The target is 5-carboxymethyl-2-hydroxymuconate isomerase from Vibrio.

Target sequence: MINLRMEYSAPVDERVNISRLLEDLHQVLLHDETIQRFGLSVKSNAIRSHQWFVGEQLDSADFIQLVVEVSQEYVADIRHTVIEKLTERFEQDAEKIENISVFLRAIEQHYIRHRS

Starting nanobody, numbered sequentially along the chain: EVQLVESGGGVVQPGGSLRLSCAASGFTISRALTYWYRQAAGIERELIASIDRSGDTDYVDSVKGRFTISRDNSENTMYLQMNSLRAEDTGLYYCAGRSNVRIFVLGILLPPGIYWGQGTLVTVSS

Predicted complex (target, then binder):
Amino acid sequence: MINLRMEYSAPVDERVNISRLLEDLHQVLLHDETIQRFGLSVKSNAIRSHQWFVGEQLDSADFIQLVVEVSQEYVADIRHTVIEKLTERFEQDAEKIENISVFLRAIEQHYIRHRS
Amino acid sequence: EVQLVESGGGVVQPGGSLRLSCAASGFTISRALTYWYRQAAGIERELIASIDRSGDTDYVDSVKGRFTISRDNSENTMYLQMNSLRAEDTGLYYCAGRSNVRIFVLGILLPPGIYWGQGTLVTVSS
């Protein structure tokens, strides 16, 4: 399974169609040849943040943070998709947002190994 | 899809001027660090000018005072004004843009990706 979680600050709603962006990112992963070959399901959600602080700054408005989680064994195979395909969608669909971060994280392998 | 398309290249005499354009689609020039490169025959591609998100510019010494990089954010287009052209300025001119999307893999920040145009030919000859 791949989890895709997008967190964004509330002002982003005025500049980005969040529902369309989330769907586009989901479709990129869903139709990726490598993800399909491994039989990985994709789950995606978006979370709107009302407040966001960065260090001593009290106002951190236009912010998107995407977390992509997958089992450690797939990280190397998925990273290319995260780098190229997801970045391209942010350049297209969220062009007005200055602060975009994408995190590719691993899920603990022991947890996945025992589910079959 | 991200595309950068150069135009404005051609044949010009020494001392002449040309203005190159780089039109972007799927990529916002005002929110990125963007570049002009050139490549002469048999030589590696060379960075000649850059403009950052703040509009601050930088140039290689060989073009300072002769070339000016600029952009029009409403047209999503970057320009290179080339004056006092010389024979050694002959080459293929590329625009490039650096993504500002930050990517972390297992907590390690990766180098940002670079998008390239296909190039426009400038020939300076008498």

The structures and binding effects below are predictions, computed from modelled interfaces rather than measured.

The first variant swaps binder Phe27 to Leu in CDR1 and Tyr115 to Phe in CDR3. Both original rings rest against Glu91 on a target helix. The variant is a poorer predicted binder than the start, which remains the running best. It cannot be placed reliably on the target, so the cost could lie in losing the ring at 27, the hydroxyl at 115, or both.

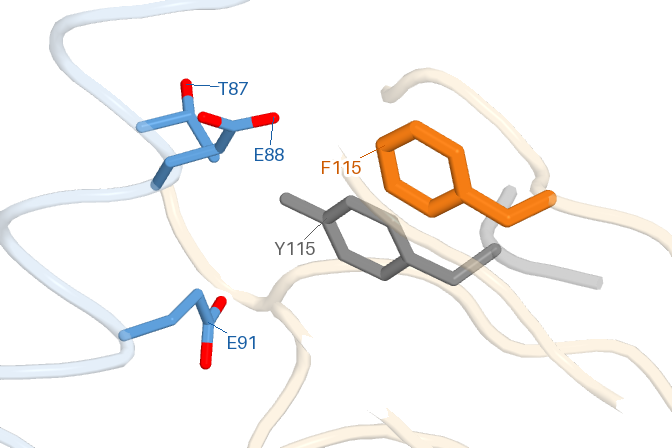
Binder Tyr115 to Phe beside target Thr87, Glu88 and Glu91, with the old side chain gray, the new one orange and target residues blue. Each close-up shows one of several predicted models, with close polar atoms joined by dashes; the text goes by what most predictions agree on, which may be fewer bonds.

Arg31 to Ile in CDR1 is paired with Tyr115 to Gln. Arg31 hydrogen-bonds to the backbone of target loop residues Glu95 and Lys96 and lies against Lys96, while Tyr115 touches target Glu91. Together the swaps are expected to hurt. No dependable pose emerges, but both variants so far alter Tyr115, which suggests that this tyrosine matters.

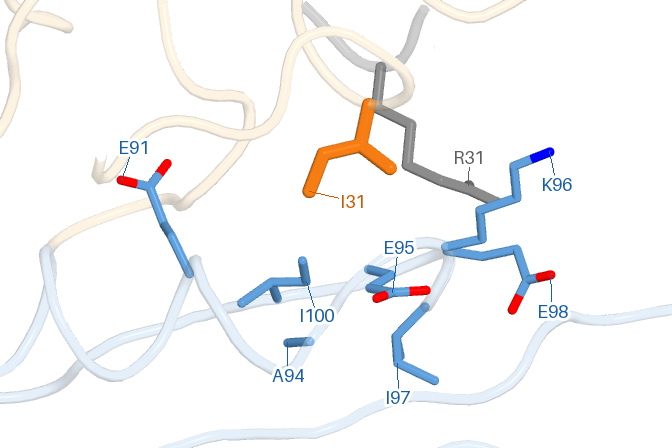
Binder Arg31 to Ile, with target Glu91, Glu95, Lys96 and nearby residues.

Within CDR3, the next swaps are Phe104 to Tyr and Leu110 to Val. Binder Phe104 pairs its backbone with target strand residues Val102 and Leu104 and leans on target Phe103; Leu110 meets Ile83 on a target helix. Predicted binding is essentially unchanged, and neither swap is kept. Both new residues preserve these contacts, although binder Arg31 loses its bond to target Glu95. The added hydroxyl and shorter aliphatic chain appear to be tolerated together.

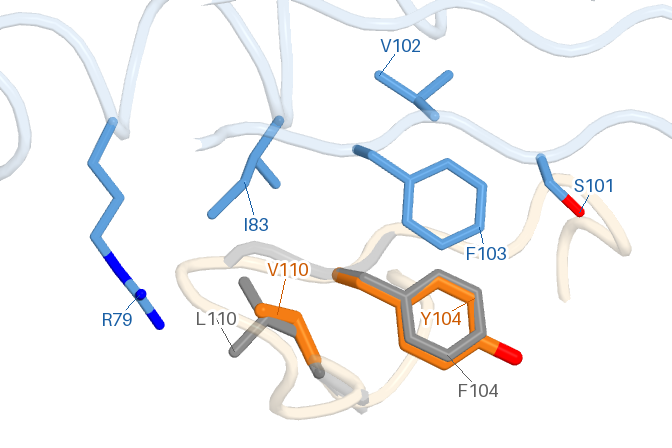
Binder Phe104 to Tyr and Leu110 to Val, with target Arg79, Ile83 and Ser101 through Phe103.

The same binder positions, facing target Phe103 and Ile83, next take Phe104 to Trp and Leu110 to Tyr. This yields a poorer predicted binder than the start, with an uncertain placement. Both side chains grow, so crowding at either site is a plausible cause.

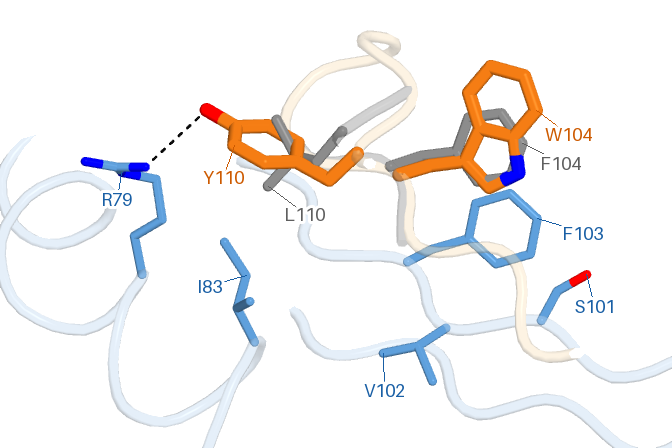
Binder Phe104 to Trp and Leu110 to Tyr, with target Arg79, Ile83 and Ser101 through Phe103.

Arg31 to Ile returns, now with Gly113 to Leu in CDR3. Arg31 bonds to the target backbone at Glu95 and Lys96, whereas Gly113 has no consistent partner. The combination is expected to help greatly and becomes the running best. Ile31 gives up the hydrogen bonds and rests against target Glu95, and Leu113 reaches Thr87 on the target helix. Covering helix surface that glycine leaves bare may explain the gain, though neither swap is tested alone. Since Ile31 is acceptable here, suspicion for the second variant's decline falls on Gln115.

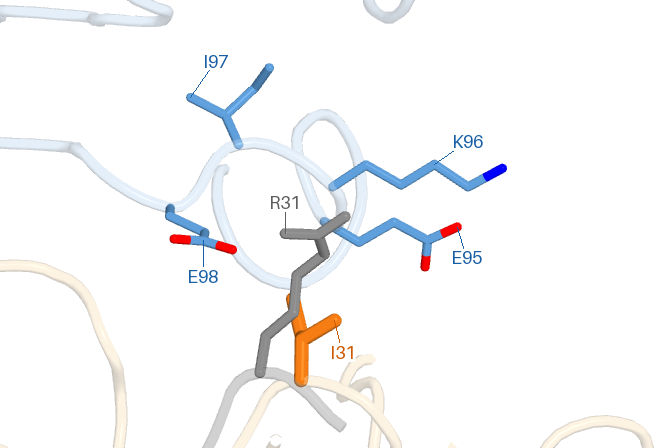
Binder Arg31 to Ile beside target Glu95, Lys96, Ile97 and Glu98.

On this background, Ile31 to Tyr and Leu113 to Asn replace the residues touching target Glu95 and Thr87, respectively. The result is a better predicted binder, and both swaps carry forward in the running best. Tyr31 lies across target Glu95 and Lys96, Asn113 hydrogen-bonds to the backbone of target Ile83, and binder Arg53 gains a bond to the backbone of target Lys96. The broad ring may cover the loop more fully while the amide anchors CDR3 to the helix, but their contributions cannot be separated.

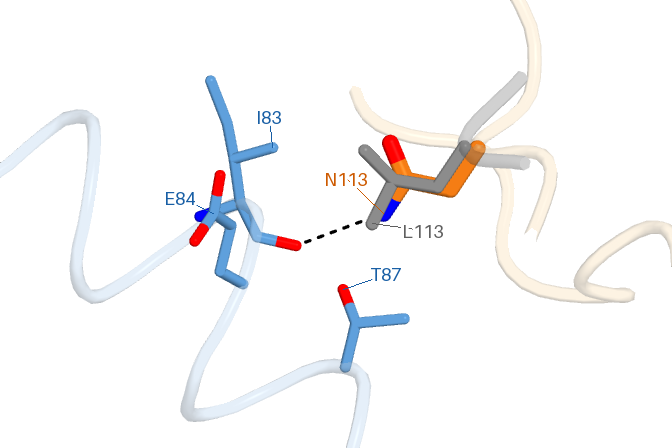
Binder Leu113 to Asn beside target Ile83, Glu84 and Thr87.

Another CDR3 variant combines Asn100 to Ile with Leu110 to Arg. Binder Asn100 only grazes target Glu91, Glu95, Ile97, Glu98 and Ile100, and Leu110 sits on target Ile83. These swaps are expected to hurt badly. The new isoleucine contacts target Glu98 and Arg110 forms a salt bridge with target Glu84, but the binder shifts. Its Thr28 and Tyr31 gain hydrogen bonds to the target loop, while Phe27 leaves target Glu91 and Arg53 loses its bond to target Lys96. The new contacts apparently fail to repay those displaced, including the nonpolar contact with Ile83.

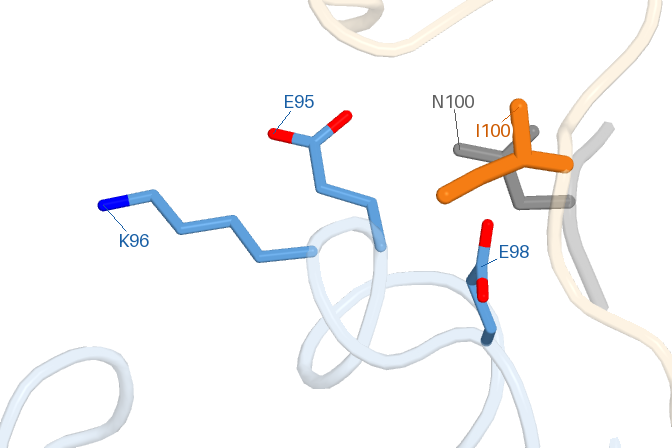
Binder Asn100 to Ile near target Glu95, Lys96 and Glu98, with the old binder superimposed on the new pose.

Phe27 to Arg comes next, with Val101 to Asn in CDR3. Phe27 contacts target Glu91, and binder Val101 nestles among target Thr87, Phe90, Ile100 and Val102. The variant is a far poorer predicted binder than the running best and has no trustworthy pose. Burying an amide in that largely hydrophobic patch is probably costly, although removing the Phe27 ring may also contribute.

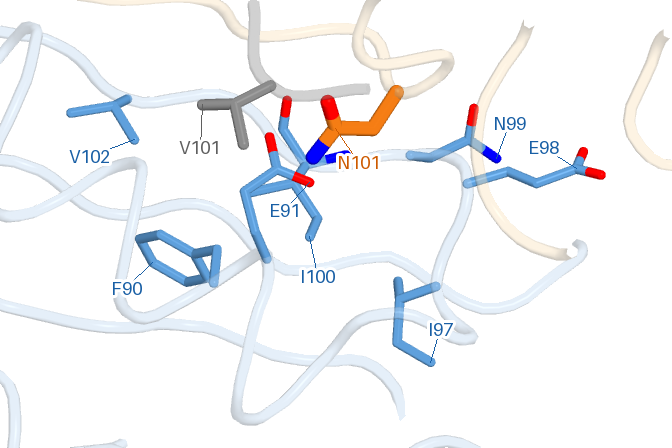
Binder Val101 to Asn, overlaid on the earlier design's pose, with target residues including Phe90, Ile100 and Val102.

Arg53 to Glu in CDR2 accompanies Asn100 to Pro. Arg53 lies against target Glu98 in a salt bridge and bonds to the backbone of target Lys96, but also sits near the like-charged target Arg15. Asn100 skims the target's Glu91 and adjoining loop. A much poorer predicted binder results. Glu53 finds no lasting partner, Pro100 only brushes target Glu91 and Ile100, and binder Thr28 and Val101 lose contact with target Glu95 and Phe90, respectively. Losing the salt bridge may outweigh any relief near Arg15, and proline may distort CDR3.

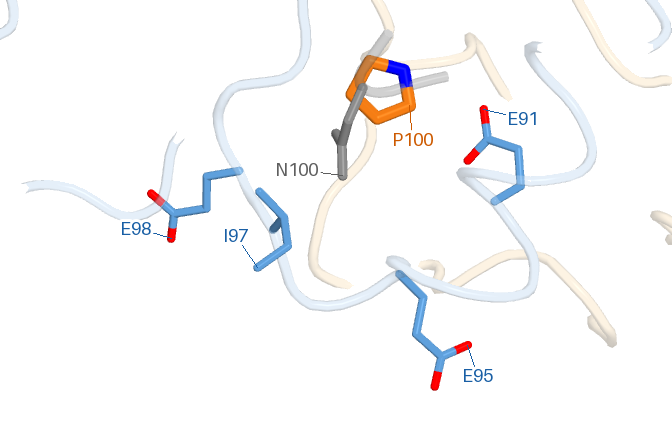
Binder Asn100 to Pro, with target Glu91, Glu95, Ile97 and Glu98.

The next variant carries Arg102 to Thr and Leu110 to Val. Binder Arg102, in CDR3, pairs its backbone with target Ile100 and Val102, and Leu110 touches target Ile83. The pair is expected to hurt, even though those contacts survive. Binder Thr28 and Asn100 gain hydrogen bonds to target Glu95 and Ala94, but Phe27 parts from target Glu91 and Arg53 loses its salt bridge. Val110 is tolerated in an earlier variant, so an indirect effect of Thr102 seems the likelier cause.

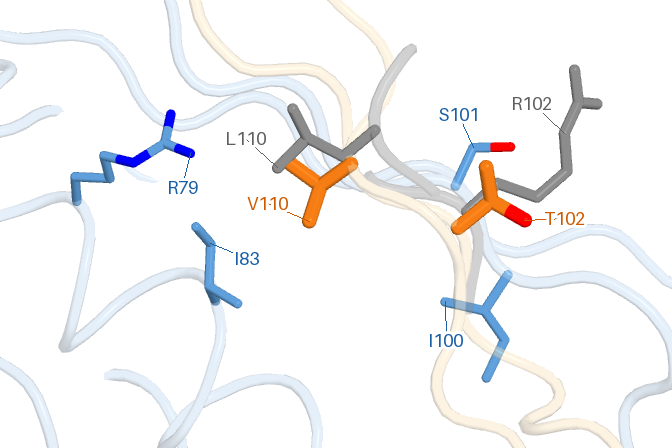
Binder Arg102 to Thr and Leu110 to Val, with target Arg79, Ile83, Ile100 and Ser101.

Thr28 to Met in CDR1 and Leu110 to Gln alter residues resting on target Glu95 and Ile83, respectively. Against the running best, this is a poorer predicted binder. Met28 touches target Glu95 and Lys96 and bonds to Glu95 through its own backbone. Gln110 stays on Ile83 and hydrogen-bonds to target Arg79, and the binder's N-terminus engages target Glu88 and Gln92. However, Tyr31 loses target Glu95 and Arg53 its bond to Lys96. With so much gained, the contacts do not readily explain the decline.

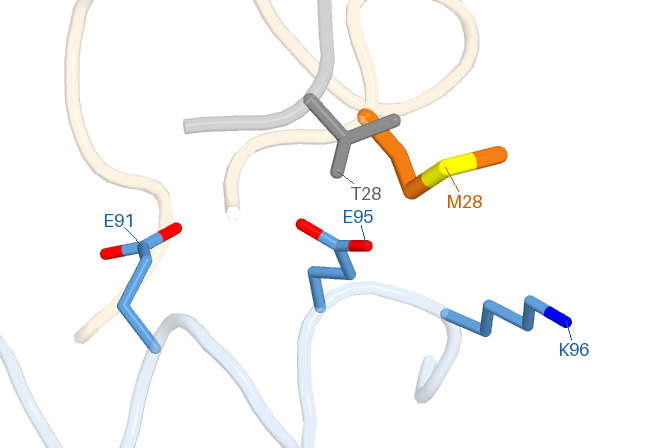
Binder Thr28 to Met beside target Glu91, Glu95 and Lys96.

Asn100 to Asp and Leu110 to Asp change the binder's light contact with the target loop and its nonpolar contact with target Ile83. They are expected to hurt severely. The pose is unresolved, but charge offers a likely reason: Asp100 would face target Glu91, Glu95 and Glu98, while Asp110 would put a carboxylate against Ile83, near target Glu84.

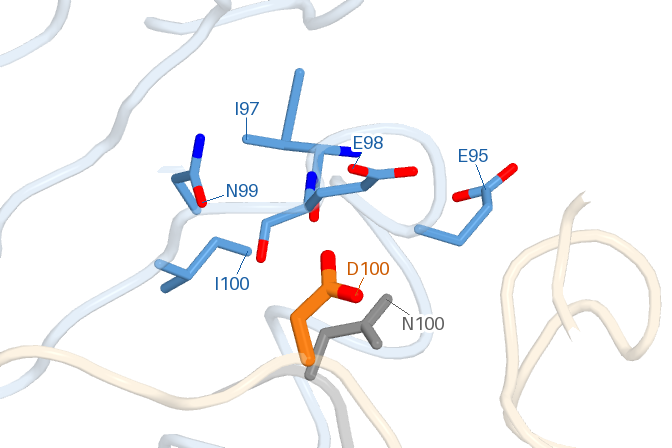
Binder Asn100 to Asp, overlaid on the earlier design's pose, with target Glu95 and Ile97 through Ile100.

Elsewhere in CDR3, Leu106 to Asn joins Asn113 to Pro. Binder Leu106 contacts target Val75 and Arg105 and pairs its backbone with target Leu104; Asn113 bonds to the backbone of target Ile83. The outcome is a poorer predicted binder. Asn106 keeps the pairing and hydrogen-bonds to target Gln72 and the backbone of target Ala106. Pro113 rests on target Thr87, and binder Tyr115 loses a hydrogen bond to target Glu91. The new polar contacts may not make up for leucine's packing and the bonds lost along the helix.

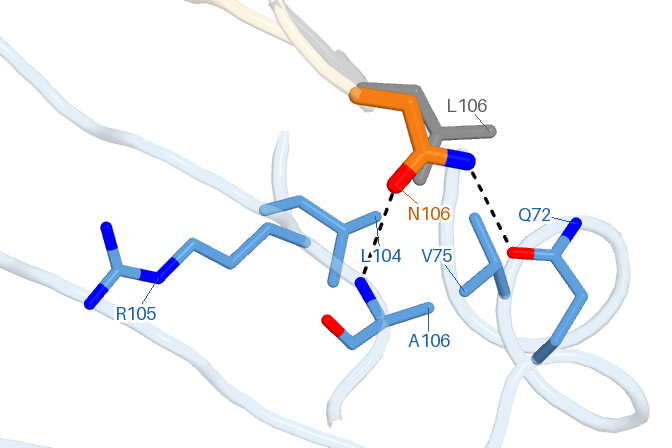
Binder Leu106 to Asn, with target Gln72, Val75 and Leu104 through Ala106.

Asn100 to Glu is combined with Arg102 to Ser. Binder Asn100 lies loosely beside the target's acidic loop, and Arg102 pairs with the target strand at Ile100 and Val102. This variant is a far poorer predicted binder, with no reliable placement. Repulsion from target Glu95 and Glu98 is plausible. Yet variants with uncharged Ile or Pro at 100 also fare badly, so asparagine's size or backbone preferences may matter too.

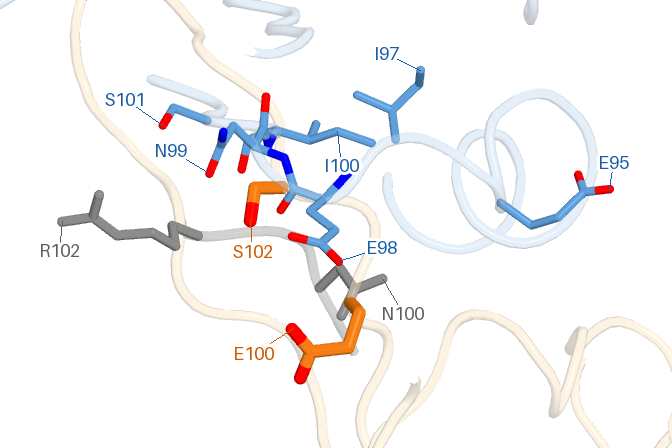
Binder Asn100 to Glu and Arg102 to Ser, overlaid on the earlier design's pose, with target Glu95 and Ile97 through Ser101.

Arg102 to Ser also appears with Tyr115 to His. Arg102 makes its backbone bonds to the target strand, while Tyr115 both leans on and hydrogen-bonds to target Glu91. The swaps are expected to hurt. Ser102 retains the pairing, and His115 keeps the hydrogen bond without the packing. Binder Thr28 gains bonds to target Glu95, but Phe27 leaves Glu91 and Arg53 loses its salt bridge with target Glu98. The same losses accompany Thr102, suggesting that Arg102 helps position the binder indirectly.

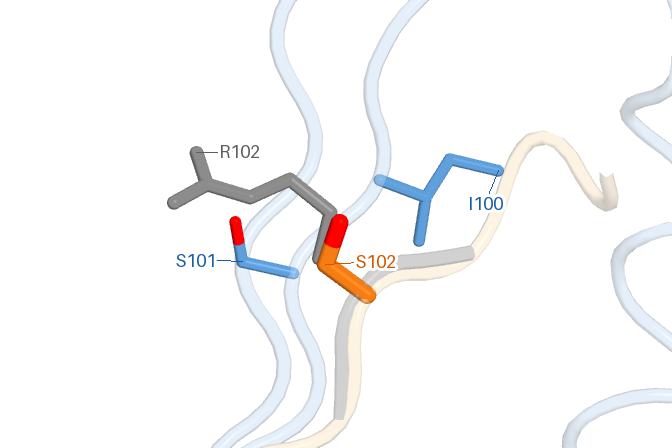
Binder Arg102 to Ser beside target Ile100 and Ser101.

The best design overall is the sixth variant, which differs from the start by Arg31 to Tyr and Gly113 to Asn. It is a far better predicted binder than the start, and its interface is modelled with confidence.

Final sequence: EVQLVESGGGVVQPGGSLRLSCAASGFTISYALTYWYRQAAGIERELIASIDRSGDTDYVDSVKGRFTISRDNSENTMYLQMNSLRAEDTGLYYCAGRSNVRIFVLGILLPPNIYWGQGTLVTVSS

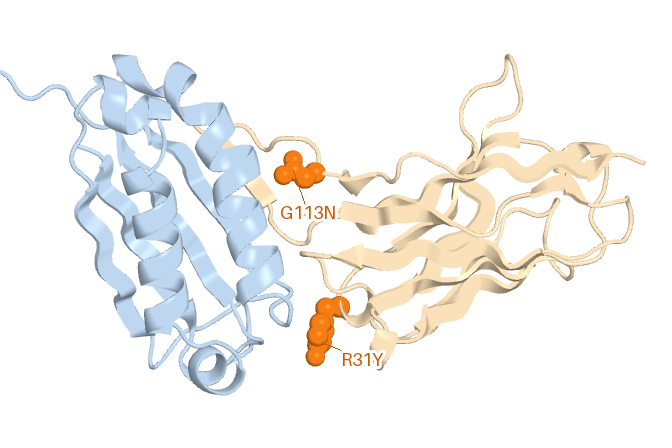
The final complex, with the target pale blue, the binder pale orange and the side chains that differ from the start as orange spheres.

The predictions favor a binder whose CDR3 extends the target's strand through backbone bonds from positions 102, 104 and 106. Hydrophobic side chains support that pairing: Val101 in the patch around target Phe90, Ile103 and Leu110 on target Ile83, Phe104 on target Phe103, Val105 on target Leu104, and Leu106 on target Val75. Around this core, they favor Tyr31 over the target's Glu95 and Lys96, together with Asn113 against the helix. They also favor keeping Phe27, Ser99 and Tyr115 around target Glu91, Arg53 opposite target Glu98, and Asn100 and Arg102 despite their sparse side-chain contacts.

Because the swaps come in pairs, individual preferences remain inferences. Tyr104 with Val110 appears neutral. The predictions disfavor acidic residues facing the target's glutamates, polar replacements in the hydrophobic core, larger rings at binder 104 and 110 together, and proline at 100 or 113. An added hydrogen bond or salt bridge is not expected to help reliably when it displaces established contacts.